# Editing a minibinder against bleomycin resistance protein

The target is the bleomycin resistance protein from Rhodobacterales.

Target sequence: MAPISFLETAPIFRSYDEAKARDFYIDWLGFEVSFEHRFAPELPLYMGVQRAGFVLHLSEHHGDATPGSTAFVRMTGIEDFHDEILARPNRNNRPGLDRMPWGLQVEVTDPFGNRIRFCE

Starting binder sequence: GKKYKLDVEVVNMELKSKIEGEDYIDLSFKNSSATIRIDLNADPDKFLLIARYGDKETYTTVNKKALPNRVMVLIRLPDGETVTEFLKLLEQ

Folding the sequences together gives this model.
């Protein structure tokens, strides 16, 4: 019997709109697409996105995720990250860089109600 | 096109065969009649993974820029099975 090994973790966030997901995660947050999967062109998209070791899946499938999920992401370089995303245009997002008891935090909310708390 | 050395690790199924050609990798499985062809050069920016079962096909793309980092790919095969693969670009 092989030993227990956890190979990779990928939270699954509910997505409702491919174009909005790309605008938020790719164009604004600077993630890159790792893979995209559909059974057919008209069927729901399942998309992997990643940046600097943070792996996230975005699913249009009804049963894969509940909307309004939150991920906490411990990181380094948060001041540079904050400067980077503020320099990119985004009509709906101007997050602060806030001192919390657990560190400096940037919280973003995607178009579907999911949140990511980036914290250093 | 460009020649790629791609490591493919299939996690939740047992491979029956892995056949590598100049521009493709063909995968078959012991517990599924579906097959996957990884087309290495159909798109300059993406690997195209074509899963086939009878006359059904599904498509998955993997962004070449996401490699050489290891990429986890979840594929629902057209026979209803699900395959998890880890893809990694091998360096010289």

Nothing here rests on measurement: every structure and every outcome is a computed prediction.

## The paired strand and the helix and loop beyond it

Binder Arg70, in a loop, forms a salt bridge with target Glu8 and hydrogen-bonds to the backbone of target Leu7. Which way does R70L shift predicted affinity?

Result: Downward; affinity is expected to drop sharply. The variant cannot be placed reliably on the target. Leucine may be too greasy for this polar spot, though the lost bonds need not be the cause. The starting design remains the best design so far.

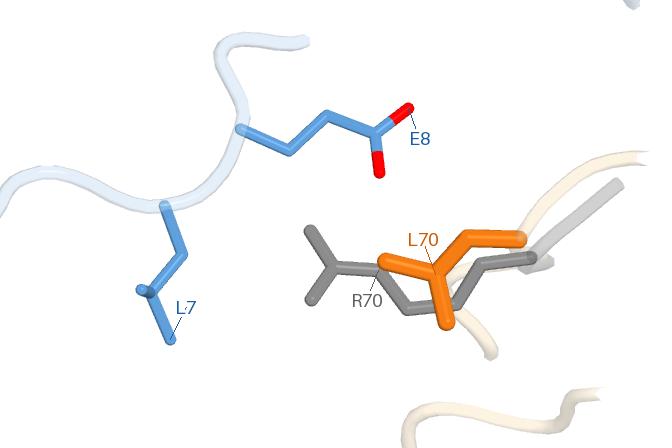
R70L near target Leu7 and Glu8, with the old side chain gray, the new one orange and target residues blue. In every panel, a dashed line is a polar contact in that particular model; only those that persist from model to model count as bonds in the text.

Binder Thr58, on the strand that pairs with the target, rests against target Phe39, while binder Ala66, in the helix, meets target Ser34. Is modelled binding with T58S/A66P tighter, looser or the same?

Result: Much looser, with no dependable binding arrangement predicted. Proline lacks a backbone amide hydrogen and may distort the helix, but the two effects cannot be separated.

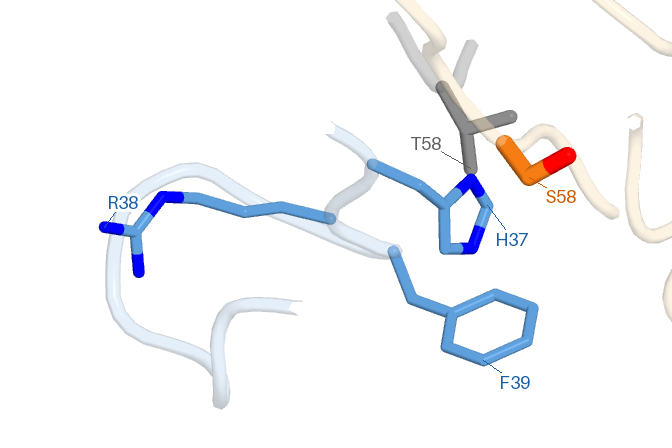
T58S beside target His37, Arg38 and Phe39.

Binder Thr60 hydrogen-bonds to target His37, and binder Thr61 pairs backbones with target Glu36. On the next strand, binder Arg76 contacts target His37 and Phe39 and forms a salt bridge with Asp64. True or false: T60Y/T61R/R76A strengthens predicted binding?

Result: False; computed binding is far weaker, and the complex is uncertain. Removing arginine's reach and charge could hurt, as could replacing two strand-favoring threonines with larger residues.

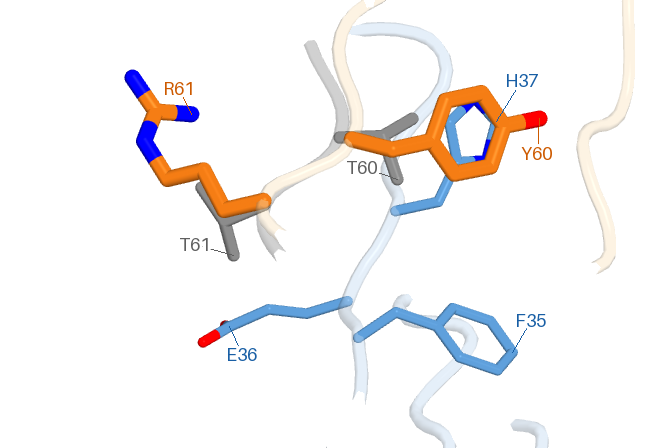
T60Y and T61R with target Phe35, Glu36 and His37.

Binder Lys65, in the helix, only grazes target Glu32. Does K65R do anything to predicted binding at all?

Result: Yes, it greatly weakens modelled binding and leaves the binder's position unresolved. The positive charge is preserved, and so faint a contact does not explain the loss.

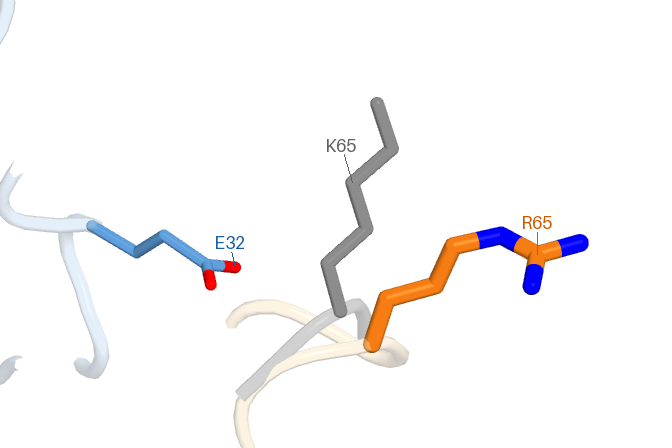
K65R next to target Glu32.

Binder Tyr59 brushes target Glu36, His37 and Arg38. Along the same strand, binder Asn63 hydrogen-bonds to the backbones of target Val33 and Ser34. What is the predicted verdict on Y59W/N63M?

Result: Unfavorable; much weaker binding is expected, and no clear fit emerges. Methionine cannot donate asparagine's side-chain hydrogen bond, and the bulk of either new residue may disturb strand pairing.

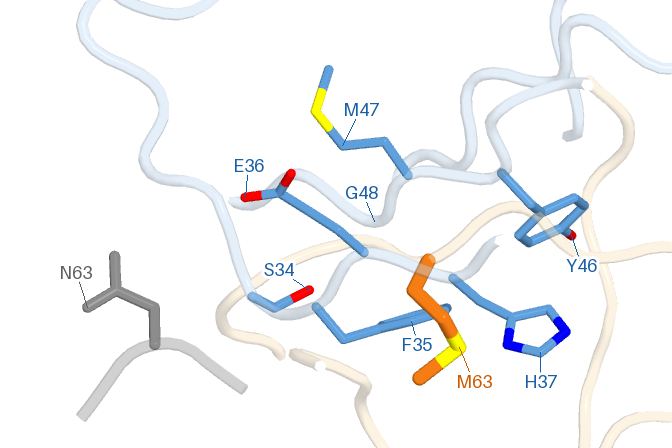
N63M, laid onto the earlier design's pose, near target Ser34, Phe35, Glu36 and Tyr46.

Binder Lys46 forms a salt bridge with target Glu36. On the paired strand, binder Glu57 skims target Phe39 and binder Thr60 hydrogen-bonds to target His37. Which way does K46I/E57M/T60I move predicted affinity?

Result: Downward; computed affinity drops, and the new contacts are uncertain. Three polar residues become hydrophobic together, which may suit this largely polar edge poorly.

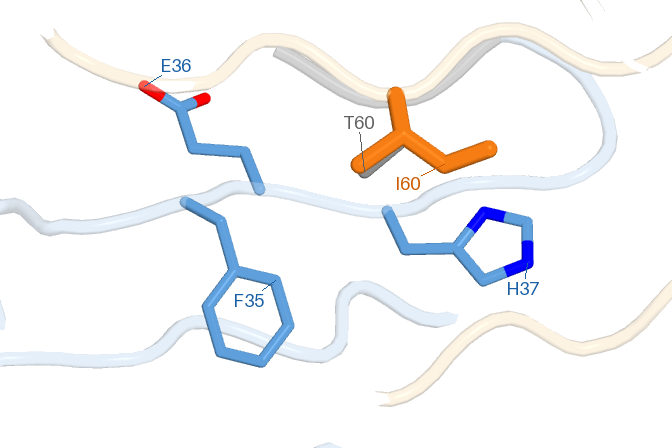
T60I beside target Phe35, Glu36 and His37.

Binder Asn63 lies against target Val33 and Ser34, hydrogen-bonding to both, and binder Ala66 also touches that serine. Is modelled binding with N63Q/A66T tighter, looser or the same?

Result: About the same in the prediction, so the starting design stays. Binder Gln63 keeps the backbone pairing with target Ser34 but loses the bond to Val33. Binder Thr66 and Arg76 add contacts with target Glu32 and His61, respectively. Binder Lys46 and Arg70 lose their salt bridges, and the latter its bond to target Leu7. Gains and losses may cancel.

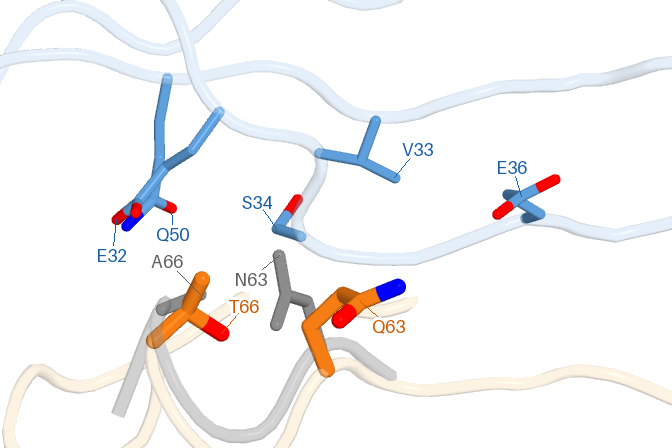
N63Q/A66T among target Glu32, Val33, Ser34, Glu36 and Gln50.

## Around target Leu7 and Glu8

Binder Val11, in a loop, touches target Leu7, binder Met72 lies against target Glu8, and binder Thr61 pairs with target Glu36. True or false: V11I/T61R/M72T strengthens predicted binding?

Result: False; modelled binding weakens greatly, with no settled placement. Threonine may be too short to replace methionine, although T61R, present in an earlier losing variant, is also suspect.

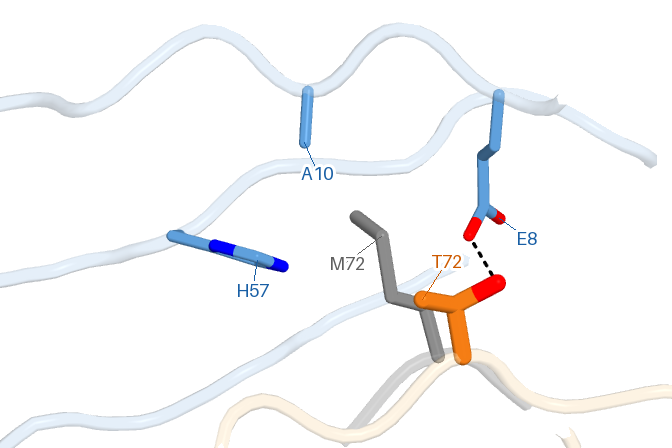
M72T near target Glu8, Ala10 and His57.

Binder Val11 meets target Leu7, while in the binder's helix Lys65 grazes target Glu32 and Ala66 touches target Ser34. Does V11I/K65R/A66V, which enlarges all three, change predicted binding at all?

Result: Yes, binding is expected to weaken, and the fit is unclear. K65R is unfavorable alone and may be responsible again; the effects of the other edits remain unknown.

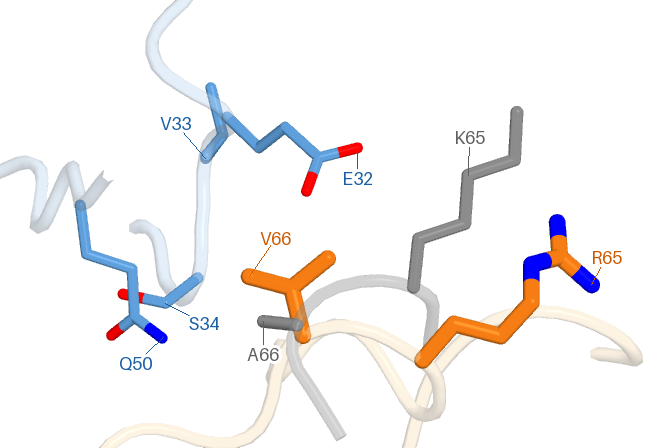
A66V and K65R with target Glu32, Val33, Ser34 and Gln50.

Binder Phe86, a strand residue, sits against target Leu7 and Glu8. What is the predicted verdict on F86Y?

Result: Unfavorable; computed binding is far weaker, without a trustworthy complex. Tyrosine adds only a hydroxyl, which perhaps lacks room or a hydrogen-bond partner here.

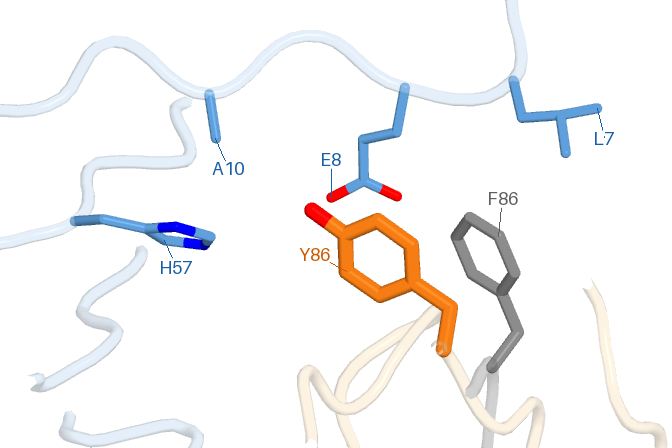
F86Y, laid onto the earlier design's pose, near target Leu7, Glu8, Ala10 and His57.

Binder Met72 contacts target Glu8, and binder Ile75, on the same strand, just reaches target His37. Which way does M72K/I75Q shift predicted affinity?

Result: Downward; affinity is expected to fall. Lysine could in principle pair with the glutamate, but no reliable structure supports that. Making two hydrophobic strand residues polar may cost packing.

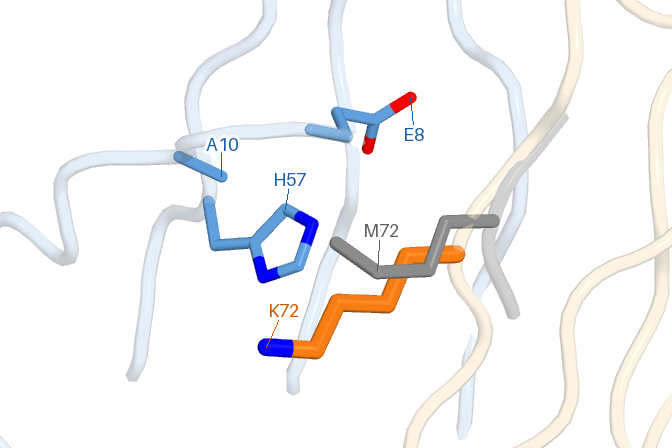
M72K beside target Glu8, Ala10 and His57.

M72F changes only binder Met72, trading the flexible chain against target Glu8 for an aromatic ring. Is modelled binding tighter, looser or the same?

Result: Looser in the prediction, with the binder's placement in doubt. Hydrophobicity alone seems insufficient, and methionine's slim shape may matter. The starting design is still the best design so far.

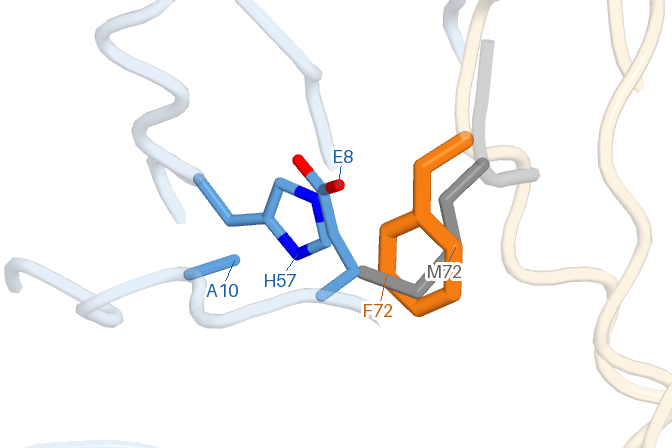
M72F with target Glu8, Ala10 and His57.

## The flanks at target Phe39 and Gln50

Binder Thr58 rests against target Phe39. Binder Lys65 and the loop residue Asn69 make only glancing contact with target Glu32 and Gln50, respectively. True or false: T58I/K65A/N69Q strengthens predicted binding?

Result: True; computed binding improves greatly, and this becomes the best design so far. Binder Ile58 keeps the contact with target Phe39, and binder Ala65 still hardly meets target Glu32. Binder Gln69 lies against target Gln50 and hydrogen-bonds to the backbone of Gly53, while binder Leu74 gains contact with target Phe35. Glutamine's reach or alanine's preference for helices could help, but no edit is isolated.

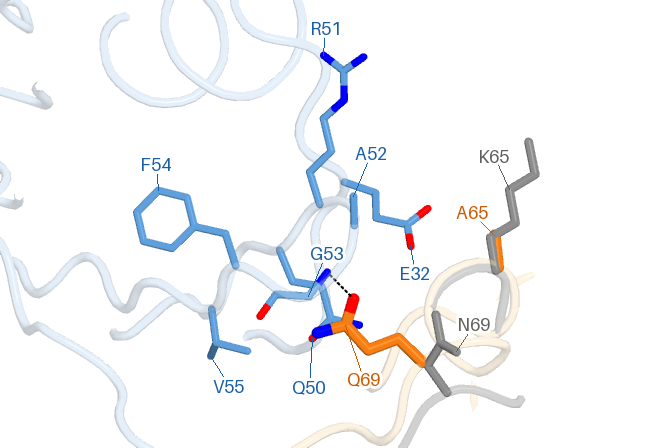
N69Q and K65A near target Glu32, Gln50 and Gly53.

In this new design, binder Ile58 touches target Phe39 and binder Gln69 engages target Gln50 and Gly53. Does I58S/Q69N do anything to predicted binding?

Result: Yes, it greatly strengthens modelled binding, and both edits carry forward. Binder Ser58 hydrogen-bonds to target His37 and touches both it and Phe39. Binder Tyr59 now pairs backbones with target Arg38 and contacts Phe39. Binder Asn69 retreats from target Gln50, and binder Thr60, Ala66 and Arg70 lose hydrogen bonds. A small serine may let the strand pairing extend, outweighing those losses. This also casts suspicion on the proline in T58S/A66P.

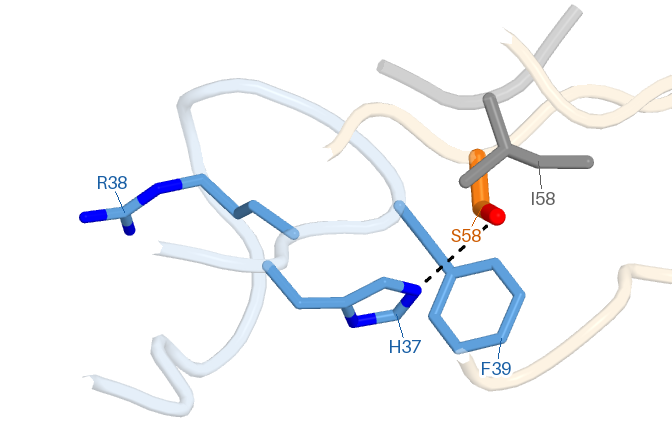
I58S beside target His37, Arg38 and Phe39.

Binder Ser58 now nestles against target His37 and Phe39, and binder Leu77 lightly brushes the same phenylalanine. What is the predicted verdict on S58L/L77A?

Result: Unfavorable; much weaker binding is expected, with no convincing placement. Leucine cannot supply serine's hydrogen bond and may crowd the paired strands, while shortening binder Leu77 could loosen the fold.

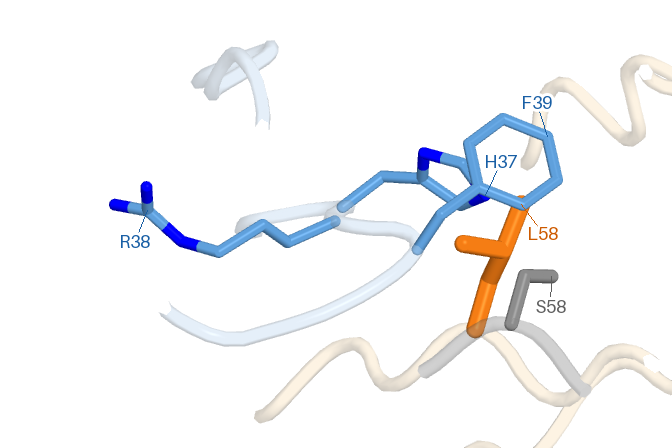
S58L, laid onto the earlier design's pose, with target His37, Arg38 and Phe39.

## The aromatic face around target Phe35

Binder Val73, on a strand, presses against target Phe35. Which way does V73E shift predicted affinity?

Result: Steeply downward in the prediction, and the complex becomes uncertain. Glutamate probably pays a heavy price for shedding water beside an aromatic ring that cannot balance its charge.

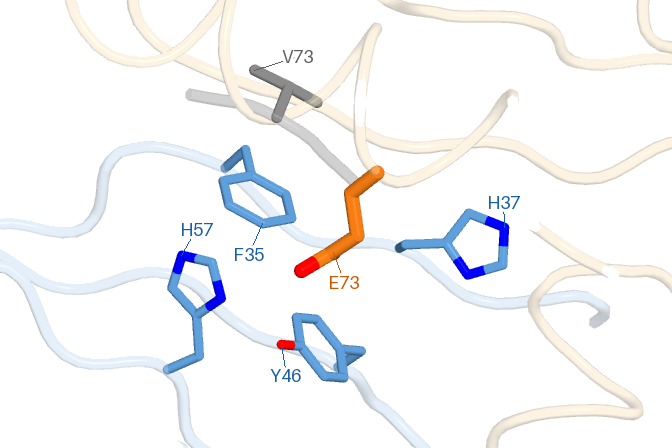
V73E, laid onto the earlier design's pose, among target Phe35, His37, Tyr46 and His57.

Binder Val62 skims target Ser34 and Phe35. Binder Arg76 contacts target His37, Phe39 and His61, hydrogen-bonds to both histidines and forms a salt bridge with Asp64. Is modelled binding with V62D/R76N tighter, looser or the same?

Result: Far looser, with no well-defined complex predicted. Asparagine lacks arginine's length and charge, and aspartate generally suits strands poorly, so either edit could be responsible.

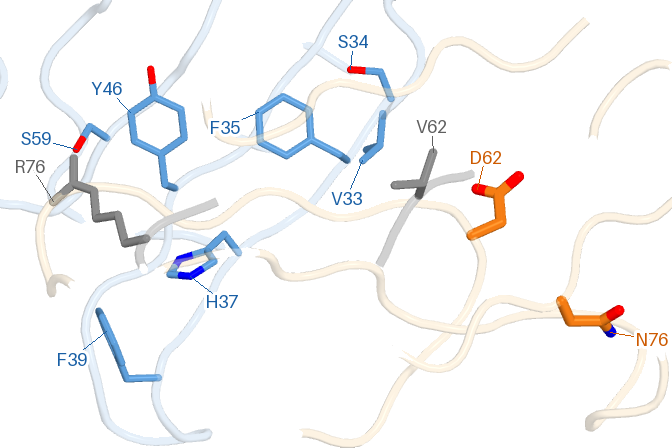
V62D/R76N, laid onto the earlier design's pose, near target Ser34, Phe35, His37 and Phe39.

Binder Ser58 hydrogen-bonds to target His37, binder Ala65 grazes target Glu32, and binder Leu74 lies against target Tyr46 and His57. True or false: S58Y/A65K/L74P strengthens predicted binding?

Result: False; computed binding is much weaker. Binder Tyr58 keeps only target Phe39, binder Lys65 remains peripheral, and binder Pro74 touches target Phe35 and His57 but not Tyr46. Binder Arg76 loses target His37 and binder Tyr59 loses target Phe39, although binder Thr60 and Arg70 regain hydrogen bonds. Proline may distort its strand, but the other edits could contribute.

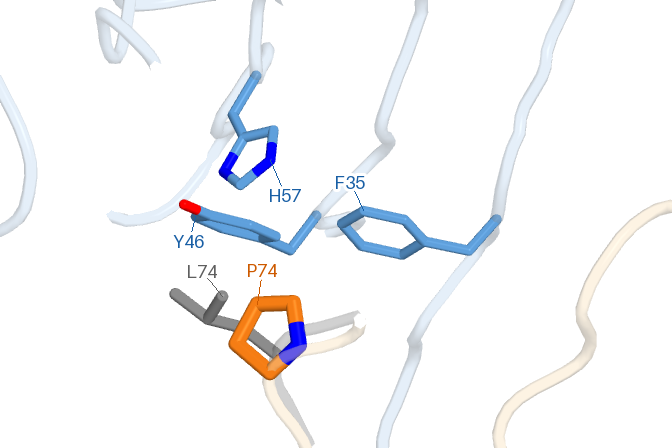
L74P with target Phe35, Tyr46 and His57.

## The binder's helix

The best design so far is still the one made by I58S/Q69N. Its Pro68, in the helix, has no lasting contact with the target. Does P68K do anything to predicted binding at all?

Result: Yes, it strengthens modelled binding, and the edit is kept. Binder Lys68 forms a salt bridge with target Glu32, while contacts lapse between binder Thr60 and target His37 and between binder Val71 and target Ser34. The charge pair probably helps, and removing proline may also ease the helix.

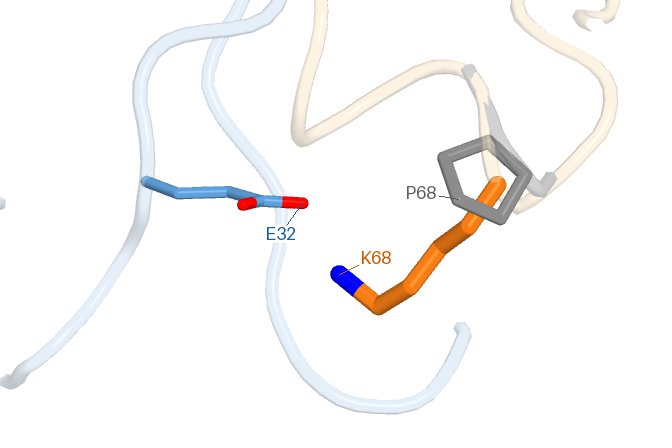
P68K next to target Glu32.

## The whole interface

The overall best design carries T58S/K65A/P68K relative to the start. It is predicted to bind far better, through a confidently modelled interface.

Final binder sequence: GKKYKLDVEVVNMELKSKIEGEDYIDLSFKNSSATIRIDLNADPDKFLLIARYGDKESYTTVNKAALKNRVMVLIRLPDGETVTEFLKLLEQ

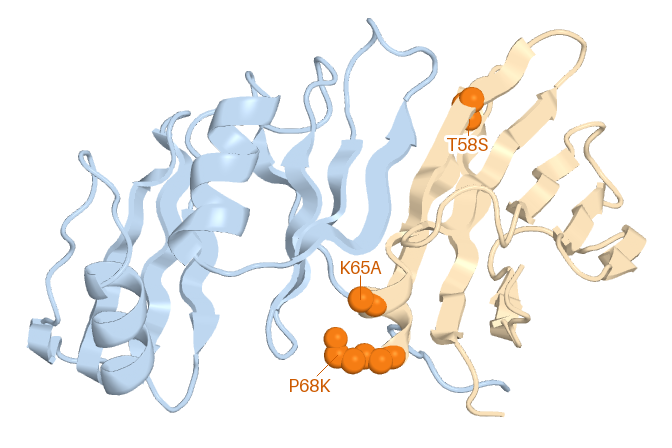
The final complex, with the target pale blue, the binder pale orange and side chains that differ from the start as orange spheres.

The predictions favor a binder that pairs a strand with the target, joining the backbones of binder Tyr59, Thr61 and Asn63 to target Arg38, Glu36 and Ser34. They favor a small hydrogen-bonding serine at binder position 58 and alanine at 65, though neither is tested alone, and lysine at 68 to meet target Glu32. The best design also keeps binder Lys46 against target Glu36, and the long, positive binder Arg76 spanning target His37, Phe39, His61 and Asp64.

Hydrophobic side chains supply much of the rest: binder Val73 on target Phe35, binder Leu74 on target Tyr46 and His57, and binder Val11, Met72 and Phe86 around target Leu7 and Glu8.

In the binder, single edits argue against arginine at 65, leucine at 70, phenylalanine at 72, glutamate at 73 and tyrosine at 86. With less certainty, combined edits argue against proline at 66 or 74, bulk at 58 and shortening Arg76.